# Shaping a minibinder for a T9SS sorting domain protein

The target is a T9SS type A sorting domain-containing protein from Chitinophagaceae.

Target sequence: MKYFYKILLLFFVFCCINANSYASNDGVFPDKIIRLVQCYPNPAVASINFEIPIQTEKSYILSIYNFIGKKVDEMRLNNGRTTVQLDNYFRGLYVYQVRDKQGELIESGKFQVIR

Starting binder: SVSPDRVWAFFALKDEAIAQARRHAARSRDPRMPRNLRNYMRAMRRLDRLNQRLARLFAAGPGSRRARRAIRRVSRKILRARPVLGRAYRAVMG

This is the structural model for those sequences.
């Protein structure tokens, strides 16, 4: 039944392509989704910023994991820019997660540390 | 014990981390690099198997005492395997 998995994979790709072909909105939503948190620079050398550019009284919890799944940092994000110093980070790939106070995942992303 | 978020982070980065290590090893002139890459891949495959086991345990639900003991046992194996992967990663990546 080797081709059964290929049929399922093709169906998944088809659904993803069709979801991307919706273009009818009058510019209410831009082609790119506005993210809550902007993460820069990427790649990063000495420091990386996590910025919430919208005005909000809400705070969030940022968690940073390395590629082996170890949490290497955790901190609060408020409106504005939060700078993380990378002195103790190994070079490589990282993922971050932004959660609200209830623990719900709001957003995630990846960044790379070079040096 | 290892949380679901840490399992997710591992799966999210695994394939790219392997690809990066292979590209770095291919450019290296270190005569030990083929051995270093083999050690890295072995350690990564072990972590992958352990994280898959833990993911299945979380999906089944940690309601019973037996399930919670299994989660703790697999978590300890993951924690012991992480330093091995970390050393192997540094041997490849410098």
């Amino acid at each position: 039944m080797k081709y059964f998995y290929k049929i399922l994979l093709l169906f998944f790709v088809f659904c993803c392509i069709n979801a991307n072909s919706y273009a009818s909105n009058d510019g209410v939503f831009p082609d790119k989704i506005i993210r809550l948190v902007q993460c820069y620079p990427n790649p990063a050398v000495a420091s990386i910023n996590f910025e919430i550019p919208i005005q909000t009284e809400k705070s969030y919890i940022l968690s940073i994991y390395n590629f082996i799944g170890k949490k290497v940092d955790e901190m609060r994000l408020n409106n504005g820019r939060t700078t993380v110093q990378l002195d103790n980070y190994f070079r490589g790939l990282y993922v971050y997660q932004v959660r609200d106070k209830q623990g719900e995942l709001i957003e995630s992303g990846k960044f790379q540390v070079i040096r | 014990s290892v949380s679901p978020d840490r399992v997710w982070a591992f799966f999210a980065l695994k394939d790219e981390a392997i690809a990066q290590a292979r590209r770095h090893a291919a450019r290296s002139r270190d005569p030990r690099m083929p051995r270093n890459l083999r050690n890295y891949m072995r350690a990564m495959r072990r972590l992958d198997r352990l994280n898959q086991r833990l993911a299945r345990l979380f999906a089944a639900g940690p309601g019973s005492r037996r399930a919670r003991r299994a989660i703790r046992r697999v978590s300890r194996k993951i924690l012991r395997a992480r330093p091995v992967l970390g050393r192997a990663y540094r041997a490849v990546m410098g």

Every structure and every effect on binding described here comes from computer prediction rather than laboratory measurement.

## Step 1: Position 89

Which way does changing the binder's tyrosine 89 to asparagine shift predicted affinity? Downward; affinity likely drops. This replacement in helix 3 trades an aromatic ring for a small polar amide. Neither version settles reliably on the target, so we cannot point to a lost contact. The starting design remains the template, the best design so far and the one we edit next.

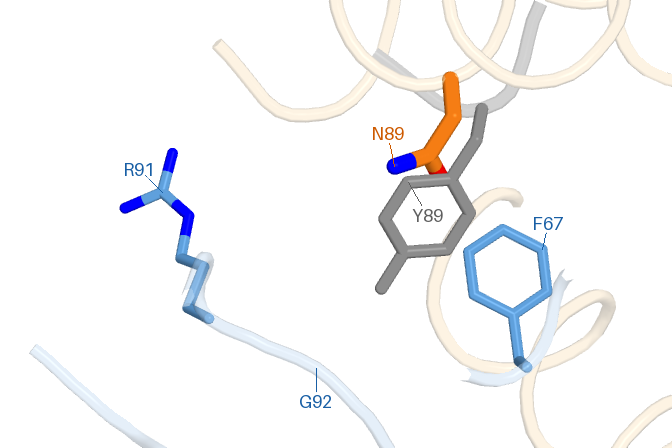
Tyrosine 89 to asparagine is shown with target Phe67, Arg91 and Gly92, with the old side chain gray, the new one orange and target residues blue. Each close-up shows one of several predicted models, with close polar atoms joined by dashes; the text goes by what most predictions agree on, which may be fewer bonds.

## Step 2: Position 16

What does glutamate 16 to valine do to computed affinity? It lowers it. Helix 1 gives up a negative charge for a branched, nonpolar side chain that is generally less comfortable in helices. With the docking still uncertain, either could matter. We keep Glu16.

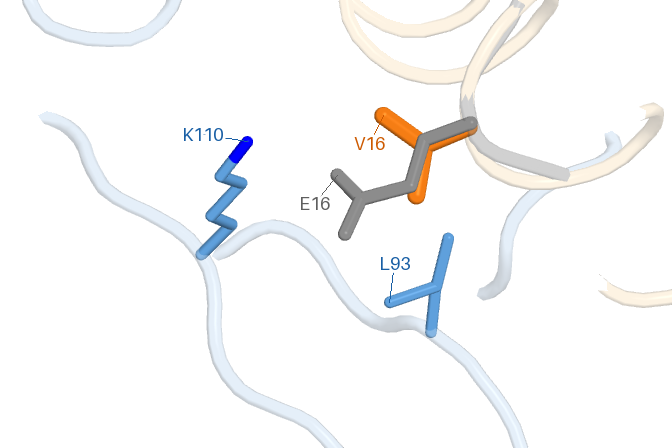
Glutamate 16 to valine is shown with target Leu93 and Lys110.

## Step 3: Positions 6 and 13

Would a variant with arginine 6 to tyrosine and leucine 13 to glutamate be expected to bind less well than the template? Yes, less well. Helix 1 loses a positive charge at one site and gains a negative one in place of a hydrophobic side chain at another. We have no dependable contacts to separate their effects, and neither is kept.

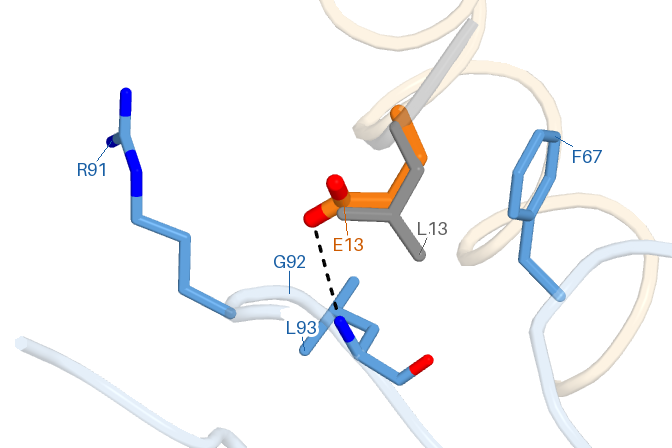
Leucine 13 to glutamate is shown with target Phe67, Arg91, Gly92 and Leu93.

## Step 4: Positions 13 and 89

If we change leucine 13 to valine and tyrosine 89 to aspartate, do we lose predicted affinity? No, it stays about the same. Helix 1 gets a shorter hydrophobic side chain and helix 3 an acid in place of a ring. A tie between two uncertainly placed designs says little about what these sites tolerate. The template stands.

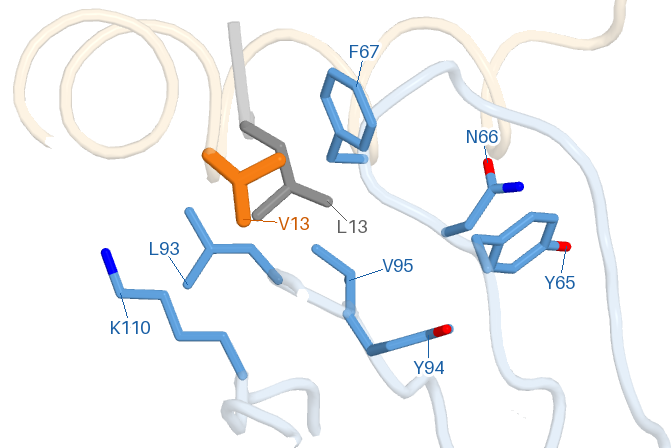
Leucine 13 to valine is shown with target Tyr65, Asn66, Phe67, Leu93, Tyr94, Val95 and Lys110.

## Step 5: Positions 6 and 9

Consider arginine 6 to glutamate together with alanine 9 to tryptophan: does modelled binding drop? Yes, it drops. One replacement reverses a charge, while the other puts the largest side chain about a turn further along helix 1. No trustworthy arrangement emerges to tell us which is responsible, and the pair is set aside.

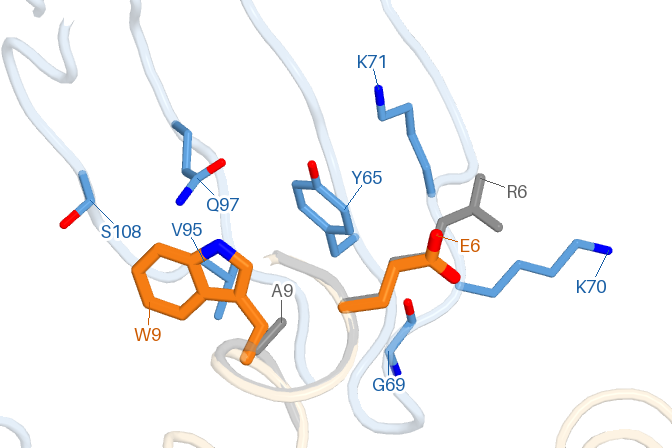
Arginine 6 to glutamate and alanine 9 to tryptophan are shown with target Tyr65, Gly69, Lys70, Lys71, Val95, Gln97 and Ser108.

## Step 6: Positions 9 and 82

How do alanine 9 to phenylalanine and arginine 82 to glutamate alter the predicted interaction? They diminish it. Again a ring replaces a methyl group in helix 1, this time with a charge reversal in helix 3. Position 9 may have little room, but both rings came with another replacement and neither variant docks convincingly. We retain the template.

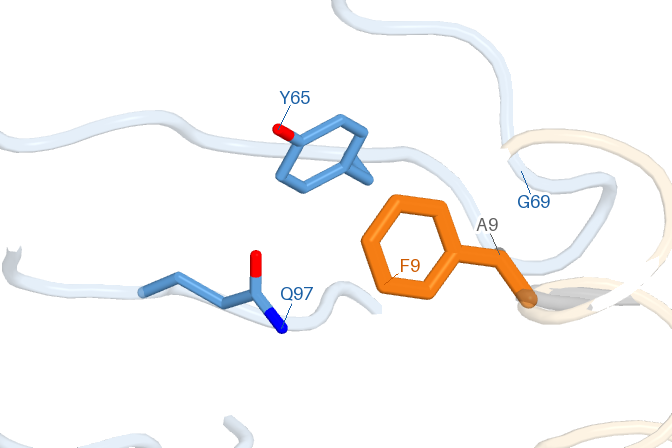
Alanine 9 to phenylalanine is shown with target Tyr65, Gly69 and Gln97.

## Step 7: Position 89

In which direction should tyrosine 89 to leucine move affinity? Downward, by the prediction. Leucine keeps this helix 3 site hydrophobic but lacks the ring and hydroxyl. Hydrophobicity alone seems insufficient, though the binder's placement is too doubtful to show why. Tyr89 stays.

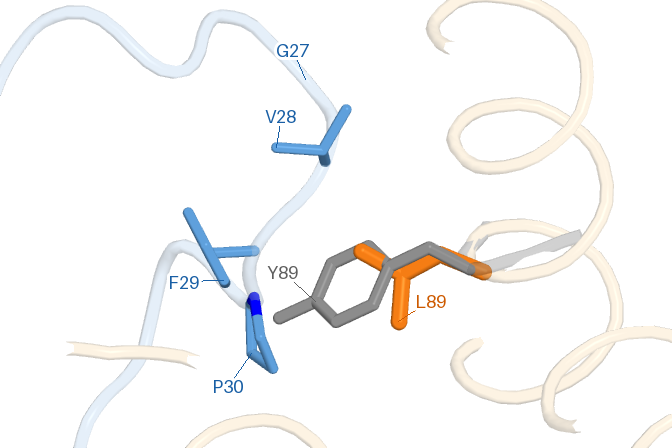
Tyrosine 89 to leucine is shown with target Gly27, Val28, Phe29 and Pro30.

## Step 8: Positions 10 and 89

What do phenylalanine 10 to leucine and tyrosine 89 to histidine do to predicted affinity? They lower it. Helix 1 loses a ring, and helix 3 receives a smaller, more polar one. The complex remains unresolved, so contacts cannot apportion the loss. Neither replacement goes forward.

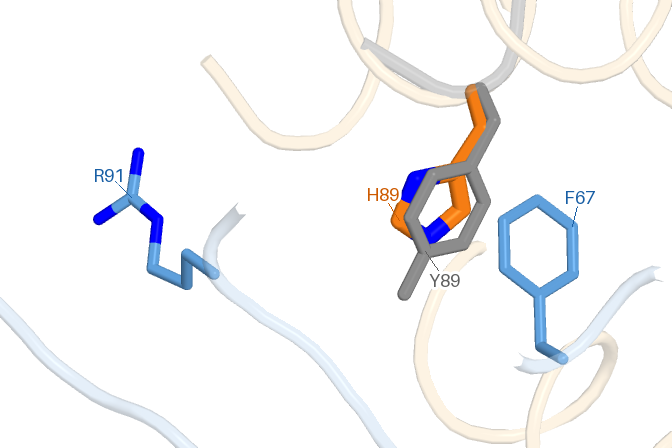
Tyrosine 89 to histidine is shown with target Phe67 and Arg91.

## Step 9: Position 10

Would phenylalanine 10 to leucine alone be expected to bind less well than the template? Yes, it would. This replacement could therefore account for some of the loss in step 8, without clearing the histidine. Perhaps helix 1 needs the broader aromatic surface, but no reliable interface confirms that. We keep Phe10.

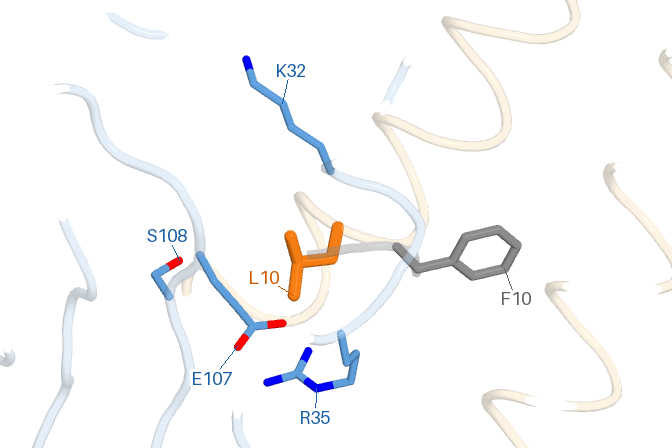
Phenylalanine 10 to leucine is shown with target Lys32, Arg35, Glu107 and Ser108.

## Step 10: Positions 90 and 93

If we change arginine 90 to lysine and methionine 93 to glutamate, do we lose computed affinity? Yes, it falls. Near the end of helix 3, the first replacement preserves a positive charge and the second makes a nonpolar side chain acidic. The second is chemically more drastic, but without a settled complex we cannot single it out. Both are dropped.

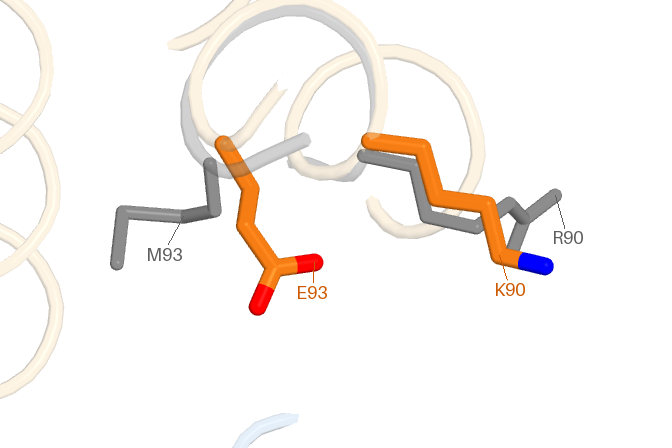
Arginine 90 to lysine and methionine 93 to glutamate are shown, with no target residue close enough to draw.

## Step 11: Position 44

Judge methionine 44 to valine: does predicted binding drop? Yes, it drops. A long, flexible side chain in helix 2 becomes short and branched, which could affect the binder's own packing or its reach toward the target. The uncertain docking leaves that open, and Met44 stays.

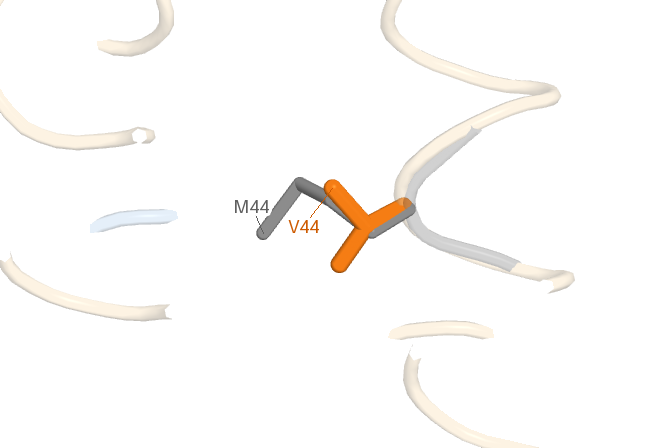
Methionine 44 to valine is shown, with no target residue near enough to appear.

## Step 12: Positions 12 and 40

How do alanine 12 to valine and tyrosine 40 to phenylalanine alter the modelled interaction? They enhance it greatly. Where the template had no clear placement, we now have a credible complex. Val12 in helix 1 rests against the target's strand residues Val95 and Lys110, while Phe40 in helix 2 just grazes the target's loop residue Phe67.

One replacement adds nonpolar bulk and the other removes a hydroxyl, so both plausibly suit a hydrophobic surface. Even lysine offers such a surface along its carbon chain. Neither was tried alone, so the credit belongs to the pair, and this variant becomes the template.

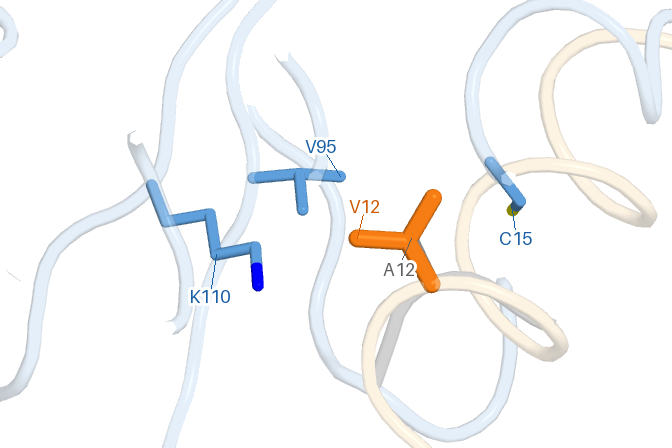
Alanine 12 to valine is shown with target Cys15, Val95 and Lys110.

## Step 13: Positions 20 and 39

Which way do glutamine 20 to methionine and asparagine 39 to arginine shift predicted affinity? Upward; affinity likely rises. In helix 1, Gln20 lay against target Leu93. Met20 keeps that contact and also reaches target Gln112, and its nonpolar chain is a natural partner for leucine. Position 39 in helix 2 has no lasting contact with the target before or after.

Elsewhere, binder Phe40 now packs properly against target Phe67, and binder Tyr89 gains a hydrogen bond to the backbone of target Arg91, while binder Phe11 loses touch with target Phe12. Methionine offers the more visible explanation, but arginine could act indirectly. Both enter the template.

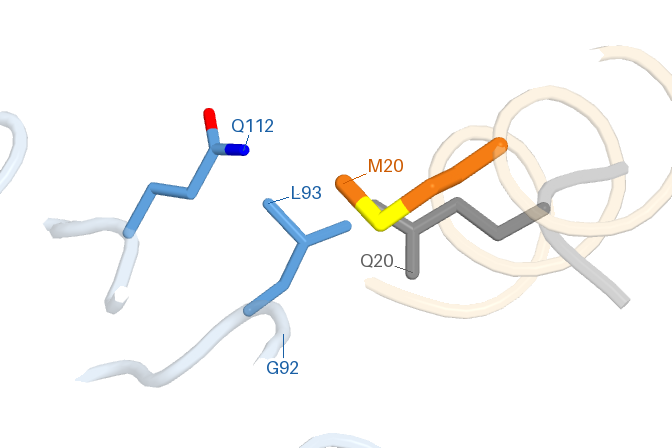
Glutamine 20 to methionine is shown with target Gly92, Leu93 and Gln112.

## Step 14: Positions 5 and 47

What do aspartate 5 to threonine and leucine 47 to alanine do to computed affinity? They lower it sharply. Asp5 in helix 1 lay against target Tyr65 and Gln97 and formed a salt bridge with target Arg99. Neutral threonine retains only the Tyr65 contact. In helix 2, Leu47 brushed target Ile68, and alanine loses that light touch.

The losses spread: binder Phe10 leaves target Ile68, and binder Tyr89 and Met93 leave target Phe90. The broken salt bridge is a reasonable suspect, though shrinking Leu47 might also loosen the helical bundle. We keep the template.

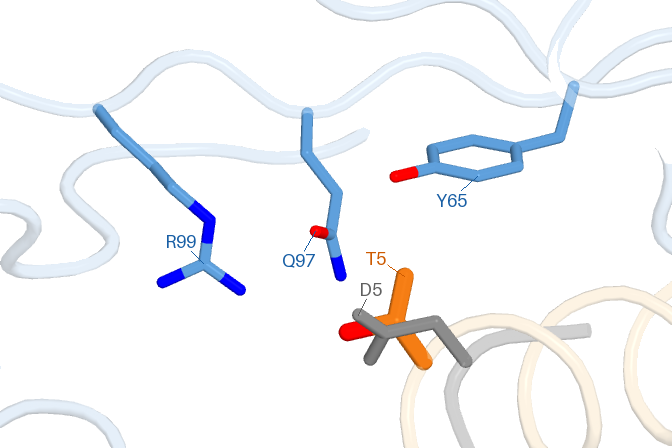
Aspartate 5 to threonine is shown with target Tyr65, Gln97 and Arg99.

## Step 15: Positions 61 and 90

Would glycine 61 to alanine with arginine 90 to asparagine be expected to bind less well than the template? Yes, less well. Position 61 lies in a binder loop and makes no consistent target contact in either form. The binder's Arg90, in helix 3, leaned on the target's Phe90, a contact the shorter asparagine loses.

The binder also shifts, and its Tyr89 and Met93 lose that same ring. A long side chain at 90 may help seat this end of the helix, although a stiffer loop could contribute to the loss. Neither replacement is adopted.

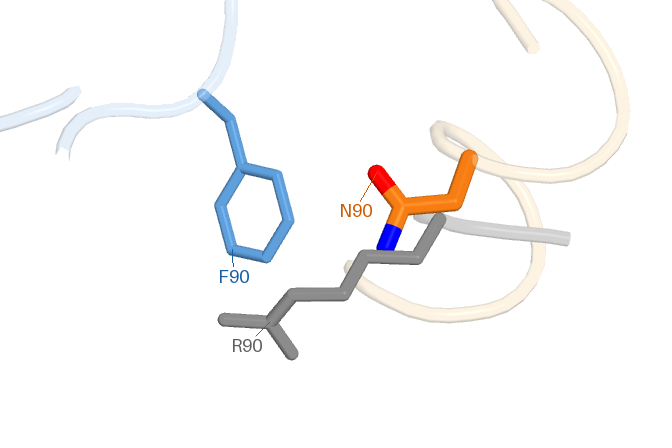
Binder arginine 90 to asparagine is shown with target Phe90.

## Step 16: Position 44

If we change methionine 44 to tyrosine, do we lose predicted affinity? Yes, it falls steeply. Met44 in helix 2 nestled against target Phe67, whereas tyrosine holds no stable contact with the target. We might expect two rings to pair well, but that takes room and the proper angle. Since valine also fared worse in step 11, the site probably favors methionine's slender, adaptable shape. Met44 stays.

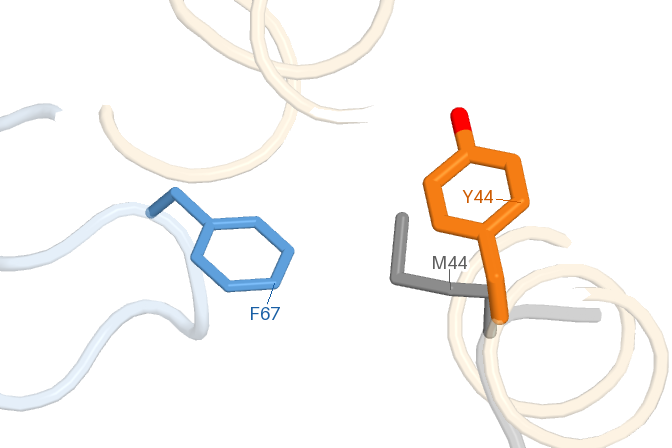
Methionine 44 to tyrosine is shown with target Phe67.

## Step 17: Position 6

Consider arginine 6 to glutamate on its own: does modelled binding drop? No, it climbs substantially. In helix 1, both the old and new side chains lie against target Tyr65 and Gly69. The binder shifts, and its Arg82 even loses its packing and backbone hydrogen bond to Gly69, so the contacts do not explain the gain.

Charge might: the target's Lys70 and Lys71 are nearby, and an acid should suit them better than arginine, even without a salt bridge. The same replacement was part of the losing pair in step 5, where tryptophan at 9 or the earlier, poorly docked template may have masked its benefit. This time it is kept.

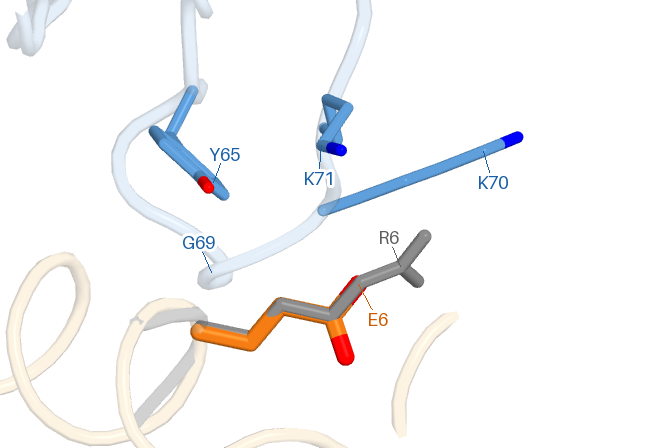
Arginine 6 to glutamate is shown with target Tyr65, Gly69, Lys70 and Lys71.

## What this target wants

The best design overall comes from step 17. It carries Glu6, Val12, Met20, Arg39 and Phe40, has a confidently modelled interface, and is predicted to bind far better than the start.

Final binder: SVSPDEVWAFFVLKDEAIAMARRHAARSRDPRMPRNLRRFMRAMRRLDRLNQRLARLFAAGPGSRRARRAIRRVSRKILRARPVLGRAYRAVMG

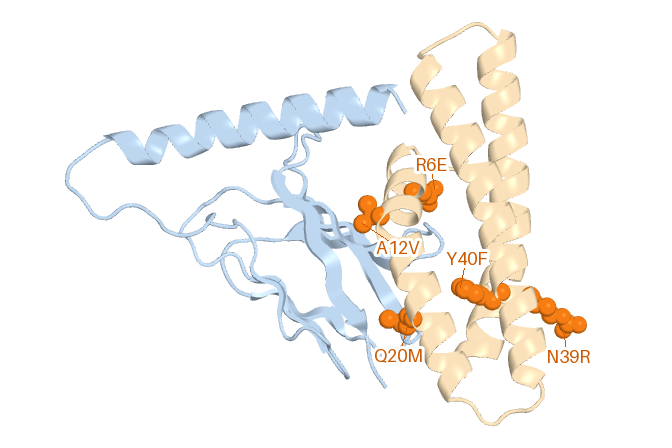
The whole final complex is shown with the target pale blue, the binder pale orange and side chains that differ from the start as orange spheres.

The predictions favor a hydrophobic center built around the target's Phe67 and Ile68. Binder Leu13, Ala17, Phe40, Met44, Leu85 and Tyr89 gather around Phe67, while Phe10, Arg82 and Leu85 meet Ile68. Shape matters here, with a ring preferred at 10 and a flexible methionine at 44.

Along the target's strands, they favor nonpolar side chains on helix 1. Binder Trp8 covers target Val95, Gln97 and Ser108, little Ala9 sits against Tyr65, Leu13 spans Leu93 to Val95, and Met20 meets Leu93 and Gln112. Val12 arrived in a winning pair but is not among the final contacts, so its role is uncertain, as is that of Arg39.

Beside the target's positive charges, they favor acids: binder Asp5 pairs with Arg99, Glu16 pairs with Lys110, and Glu6 lies near Lys70 and Lys71. At the end of helix 3, they favor long or aromatic side chains, with binder Tyr89, Arg90 and Met93 enclosing target Phe90. Tyr89 and Met93 also form hydrogen bonds with target Arg91.

The clearest things to avoid, by these predictions, are arginine at 6 and tyrosine at 44. Valine at 16 or 44, leucine at 10, and asparagine or leucine at 89 also fared worse, though before the docking was clear. Rings at 9, loss of the acid at 5 and a short side chain at 90 deserve suspicion too, bearing in mind that each was tried only alongside another replacement.